Designing a minibinder against a folate pathway pyrophosphokinase

The target is 2-amino-4-hydroxy-6-hydroxymethyldihydropteridine pyrophosphokinase from Alphaproteobacteria: MADALISLGSNIGDPLAALQKAIDHLSEDPAISIKKRSSFYRTTPVGPVAQDDFINAAVLISTSLQPDALMQILLDIETKMGRDRTHAVRFGPRVIDLDLILYDDVKQKSDLVELPHPRFRERAFVLVPLAELAPLWRVDDLTLLELAAQVGDQGVKRL

The starting binder has 64 residues: SEEEAFRRIYEFLMGRLKRLVERMEENGGELSEEDEEEAESLMIIMRIALMAVKDYLEEEEEQQ

The site includes the target's helical residues A131, E132, L145, E146 and A148 to Q150, along with loop residues such as P135, L136, R138, D153, K157 and R158. The binder meets it with two helices. Every structure and binding outcome here comes from computation, and none from measurement. Each variant is compared with the reference, the best design so far, which at first is the starting binder.

Problem: How would R8->K change the interaction with the target?

Solution: It is predicted to change little. In the binder's first helix, R8 forms a salt bridge with target E146 while lying near the similarly charged R138. Lysine keeps the bridge and no longer crowds R138, so either positive side chain seems to serve.

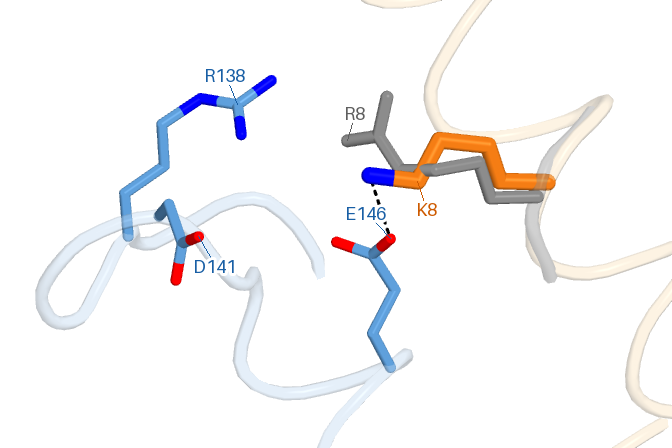
R8->K near target R138, D141 and E146, with the old side chain gray, the new one orange and target residues blue. Throughout, dashed lines are the polar contacts of just the one model drawn; the text counts only contacts that most of the models share.

Problem: What happens to binding when the binder carries I45->T?

Solution: Predicted binding deteriorates sharply. I45, in the second helix, rests against target A148 and A149. With threonine, the complex cannot be placed reliably. A smaller, polar side chain probably covers this nonpolar patch poorly.

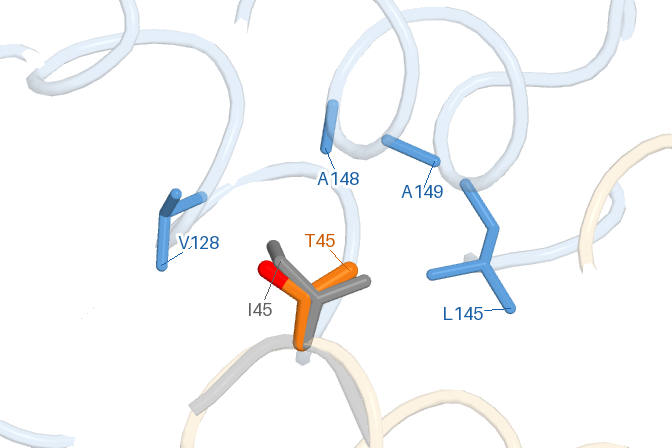
I45->T near target V128, L145, A148 and A149.

Problem: Can you tell whether E2->L improves or worsens binding?

Solution: It worsens it, in the prediction. At the start of the first helix, glutamate and leucine both lie against target L136. The contacts leave the loss unexplained, though a negative charge may be useful near this part of the target.

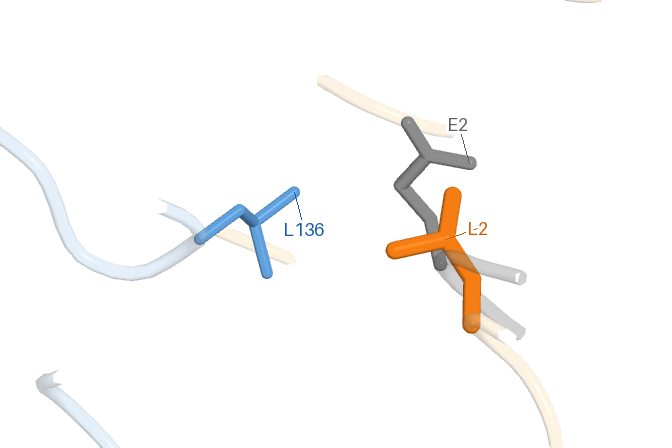
E2->L beside target L136.

Problem: Is binding stronger or weaker for the A49->I variant?

Solution: Much weaker, as modelled. A49, in the second helix, only grazes target L145, and isoleucine leaves the binder without a dependable docked position. Its branch close to the backbone may fit badly here.

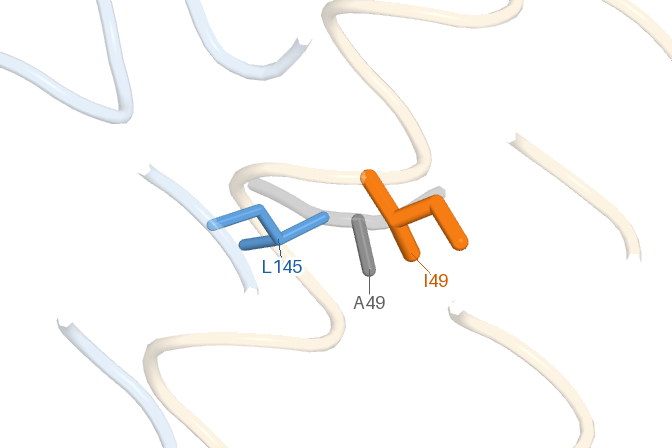
A49->I beside target L145.

Problem: What is your best estimate of whether E2->D strengthens, weakens or preserves binding?

Solution: It strengthens it, by the computed estimate. Aspartate keeps the contact with target L136 and adds a salt bridge to R138. The shorter side chain appears to put its charge where the arginine can pair with it. This variant becomes the reference.

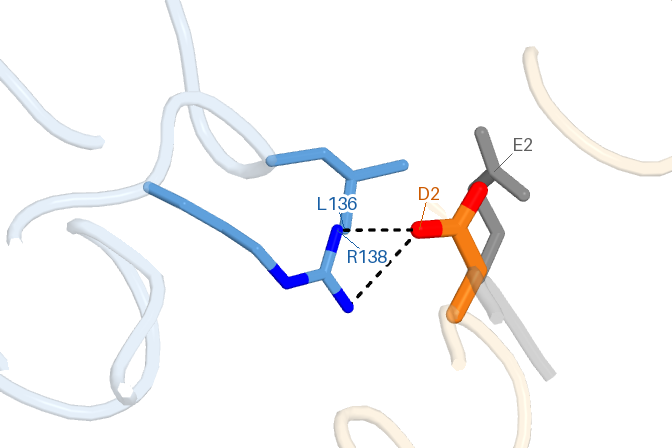
E2->D beside target L136 and R138.

Problem: How would A52->K change the interaction?

Solution: It would weaken it greatly, according to the prediction. A52, late in the second helix, sits against target P135. With lysine, no trustworthy arrangement of the complex emerges. A long, charged side chain probably cannot fit this close, nonpolar contact.

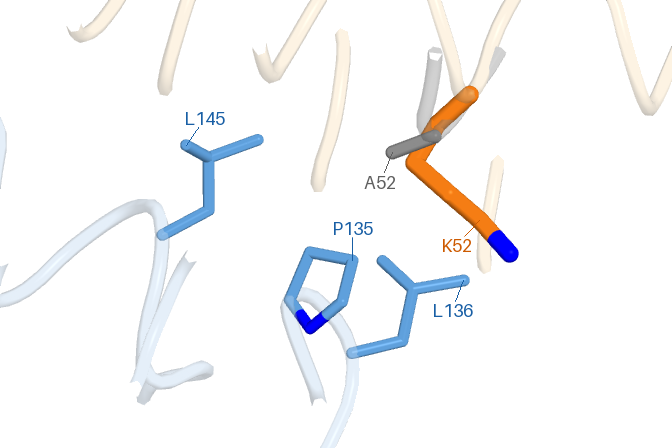
A52->K near target P135, L136 and L145.

Problem: What happens to binding with S41->V?

Solution: Predicted binding stays about level. This second-helix position trades contact with target D153 for contact with V156, a natural partner for valine. Binder I44 also reaches V156, and binder L13 settles against target A149, but the rearrangement brings no clear benefit.

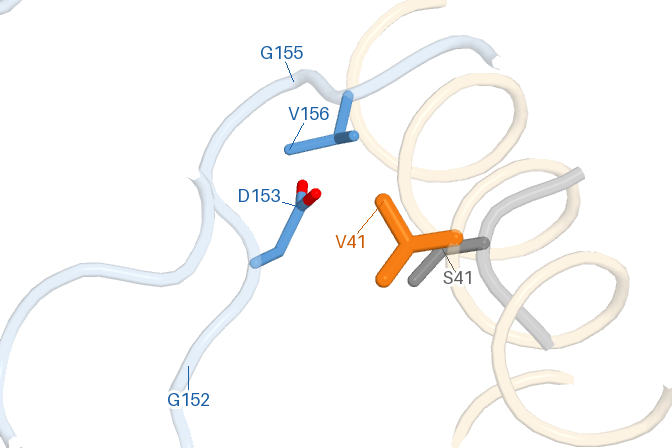
S41->V near target G152, D153, G155 and V156.

Problem: Does L13->F improve or worsen binding?

Solution: Neither; it looks neutral in the model. L13, in the first helix, only brushes target A149, and phenylalanine finds no lasting partner on the target. Binder A49 gains contact with target L145, while binder R16 loses its hydrogen bond to A149 and binder E40 and I44 lose contact with K157 and R158, respectively. Position 13 itself seems to contribute little to the interface.

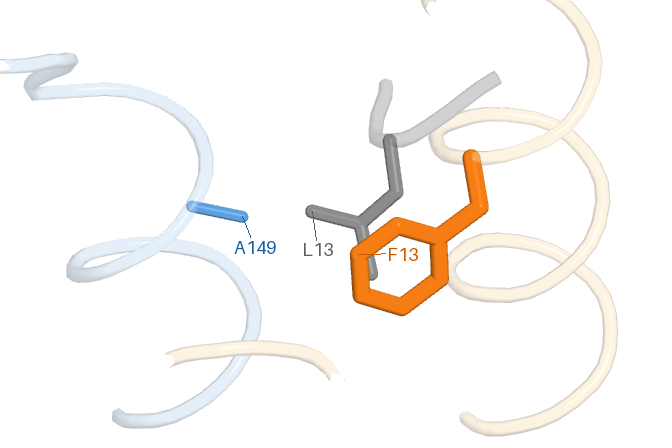
L13->F beside target A149.

Problem: Which word fits the I44->V variant's binding, stronger or weaker?

Solution: Neither; it is predicted to be about equal. I44, in the second helix, leans on target K157 and R158. The shorter valine only skims these and Y41, V128 and V156, and binder E40 loses contact with K157. Snug packing here appears dispensable.

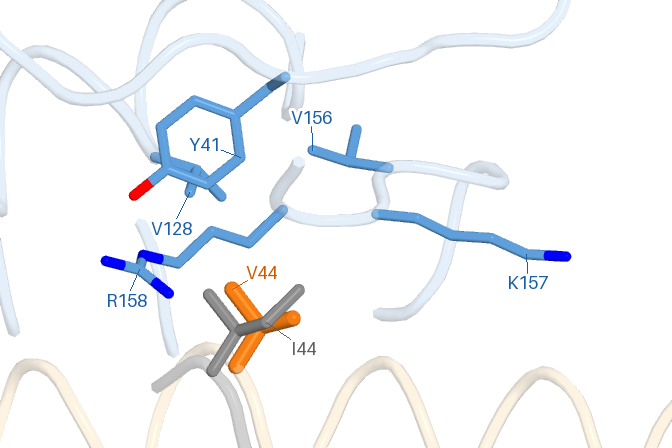
I44->V near target Y41, V128, V156, K157 and R158.

Problem: Would you estimate that F6->Y strengthens, weakens or preserves binding?

Solution: It weakens it greatly, by the computed estimate. Both rings pack from the first helix against target L136, so the contacts do not account for the drop. One possibility is that tyrosine's hydroxyl enters nonpolar surroundings without a hydrogen-bond partner.

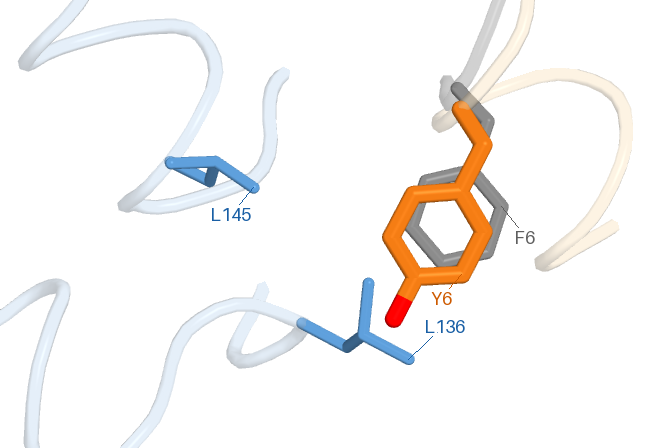
F6->Y near target L136 and L145.

Problem: How would A52->V affect the interaction?

Solution: It is expected to weaken it. Valine touches target L136 as well as P135, and binder I44 gains contact with target Y41. However, binder F6 leaves L136, and the backbone of binder S1 loses its hydrogen bond to target R138. The added bulk seems to displace the start of the first helix.

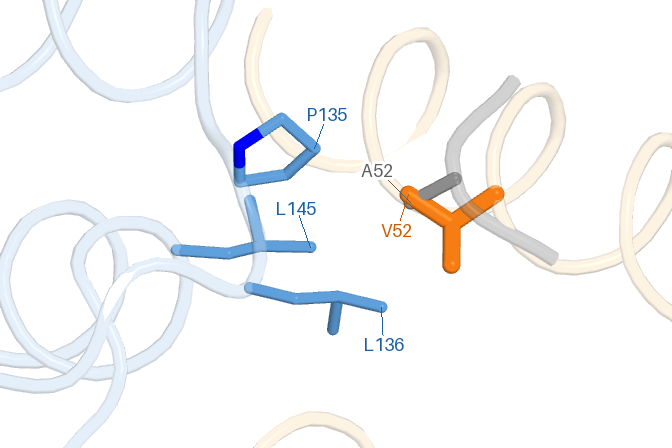
A52->V near target P135, L136 and L145.

Problem: What happens to binding when the binder carries A5->K?

Solution: Predicted binding deteriorates. A5, in the first helix, lies just within reach of target R138, T143 and E146. Lysine packs against T143 but brings a positive charge close to R138, which loses its hydrogen bond with binder S1 and its salt bridge with binder D2. Binder E40 also slips from target K157. Repulsion from R138 is a plausible cause.

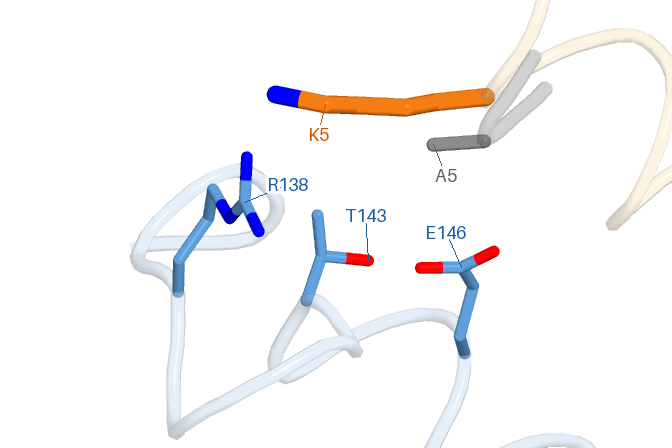
A5->K near target R138, T143 and E146.

Problem: Can you tell whether E37->S improves or worsens binding?

Solution: It improves it greatly, in the prediction. E37, in the second helix, holds a negative charge close to target D153. Serine removes that charge and hydrogen-bonds to D153, as the backbone of binder E38 now does too. Turning repulsion into hydrogen bonding probably explains the gain. This variant becomes the reference, with D2 retained.

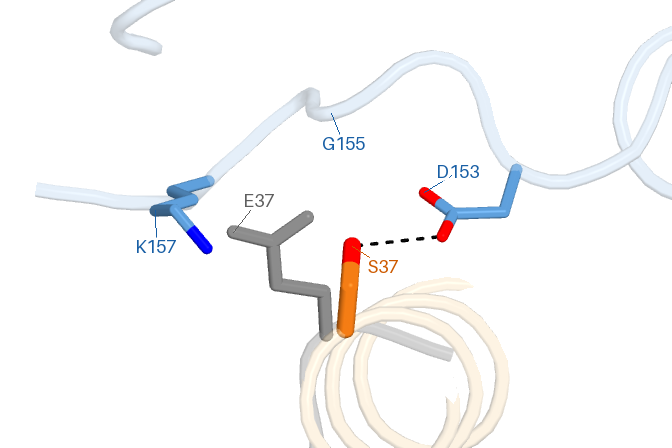
E37->S near target D153, G155 and K157.

Problem: Is the R8->E variant's binding stronger or weaker?

Solution: Weaker, as modelled. The salt bridge to target E146 disappears, and glutamate makes only glancing contact with it. Since lysine was tolerated, the positive charge seems to be what matters at this position.

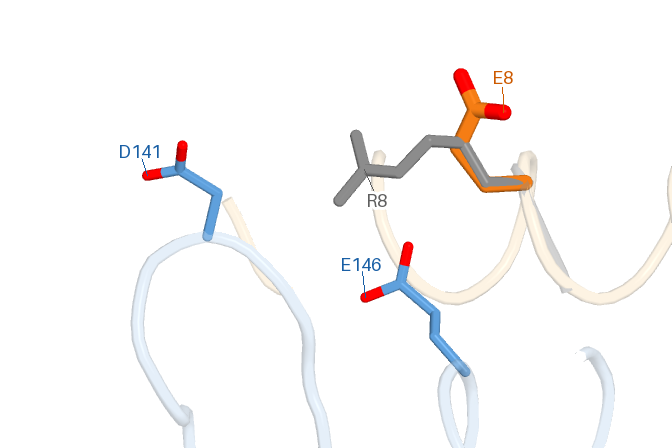
R8->E near target D141 and E146.

Problem: By your best estimate, does F12->H strengthen, weaken or preserve binding?

Solution: It preserves it, by the computed estimate. F12, in the first helix, lies over target A149 and Q150. Histidine keeps both contacts and adds a hydrogen bond to the A149 backbone. A bond that merely replaces one to water need not add much.

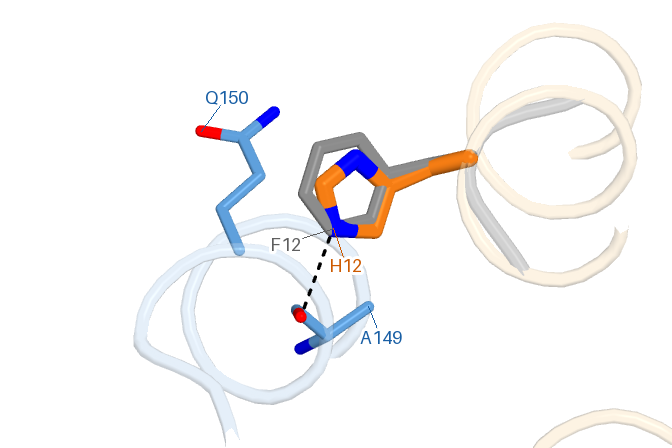
F12->H beside target A149 and Q150.

Problem: How would F12->T change the interaction?

Solution: It is predicted to strengthen it. Threonine touches the same target residues, A149 and Q150, so the contacts alone do not explain the gain. A compact side chain may sit more comfortably here than either ring. This variant becomes the reference, keeping D2 and S37.

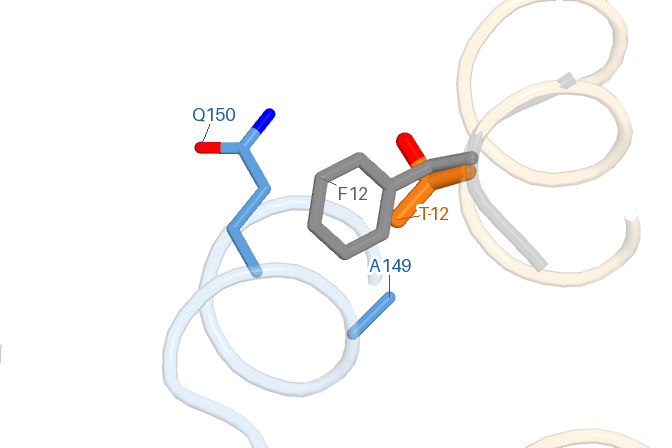
F12->T beside target A149 and Q150.

Problem: What happens to binding with A5->S?

Solution: Predicted binding stays about level. Serine turns alanine's faint contacts into hydrogen bonds with target T143 and E146. Unlike lysine, it is small and uncharged, which may be why it is tolerated near target R138, but its bonds bring no clear gain.

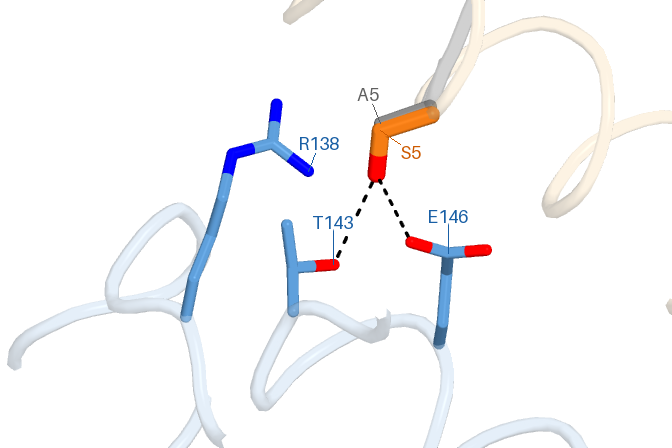
A5->S near target R138, T143 and E146.

Problem: Does A52->L improve or worsen binding?

Solution: It worsens it, in the model. Leucine reaches target P135 and L136, but binder D2 and F6 both lose contact with L136. Lysine, valine and leucine all fall short of alanine, which suggests there is little room here.

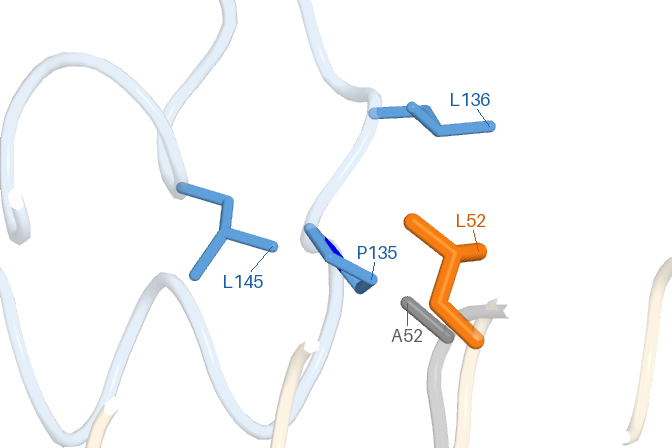
A52->L near target P135, L136 and L145.

Problem: Which word fits the A49->L variant's binding, stronger or weaker?

Solution: Neither; it is computed to be about equal. Leucine packs against target L145, which alanine scarcely reaches. Because isoleucine is the same size and fared far worse, shape probably matters more than volume: leucine branches farther from the backbone and suits a helix better.

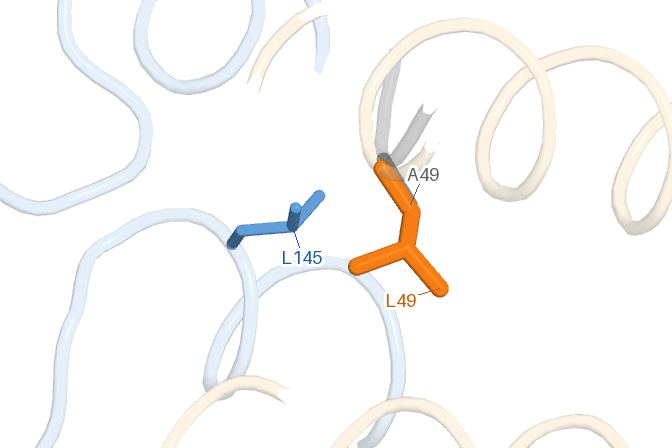
A49->L beside target L145.

The best design overall carries E2->D + F12->T + E37->S. It is predicted to bind far better than the starting binder, with a confidently modelled interface. Its sequence is: SDEEAFRRIYETLMGRLKRLVERMEENGGELSEEDESEAESLMIIMRIALMAVKDYLEEEEEQQ

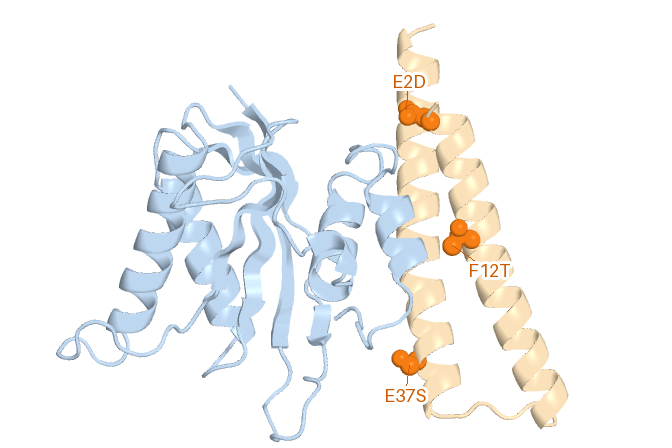
The final complex, with the target pale blue, the binder pale orange and the changed side chains as orange spheres.

Against this target, the predictions favor a nonpolar center with well-matched polar edges. In the center, binder F6 meets target L136, I45 covers A148 and A149, and A52 fits against P135. The models favor keeping all three, avoiding a hydroxyl at 6 or 45 and added bulk at 52. Binder I9 and I48 also pack around target L145, though neither was varied. Position 49 accepts alanine or leucine, but isoleucine fares badly.

At the edges, the predictions favor aspartate at binder position 2 to pair with target R138, a positive side chain at 8 for E146, a compact threonine at 12 over A149 and Q150, and serine at 37 to hydrogen-bond with D153. Position 5 does best small and uncharged, while 13, 41 and 44 tolerate the substitutions tried. The charges to avoid are a positive one at 5 beside R138, and a negative one at 8 beside E146 or at 37 beside D153.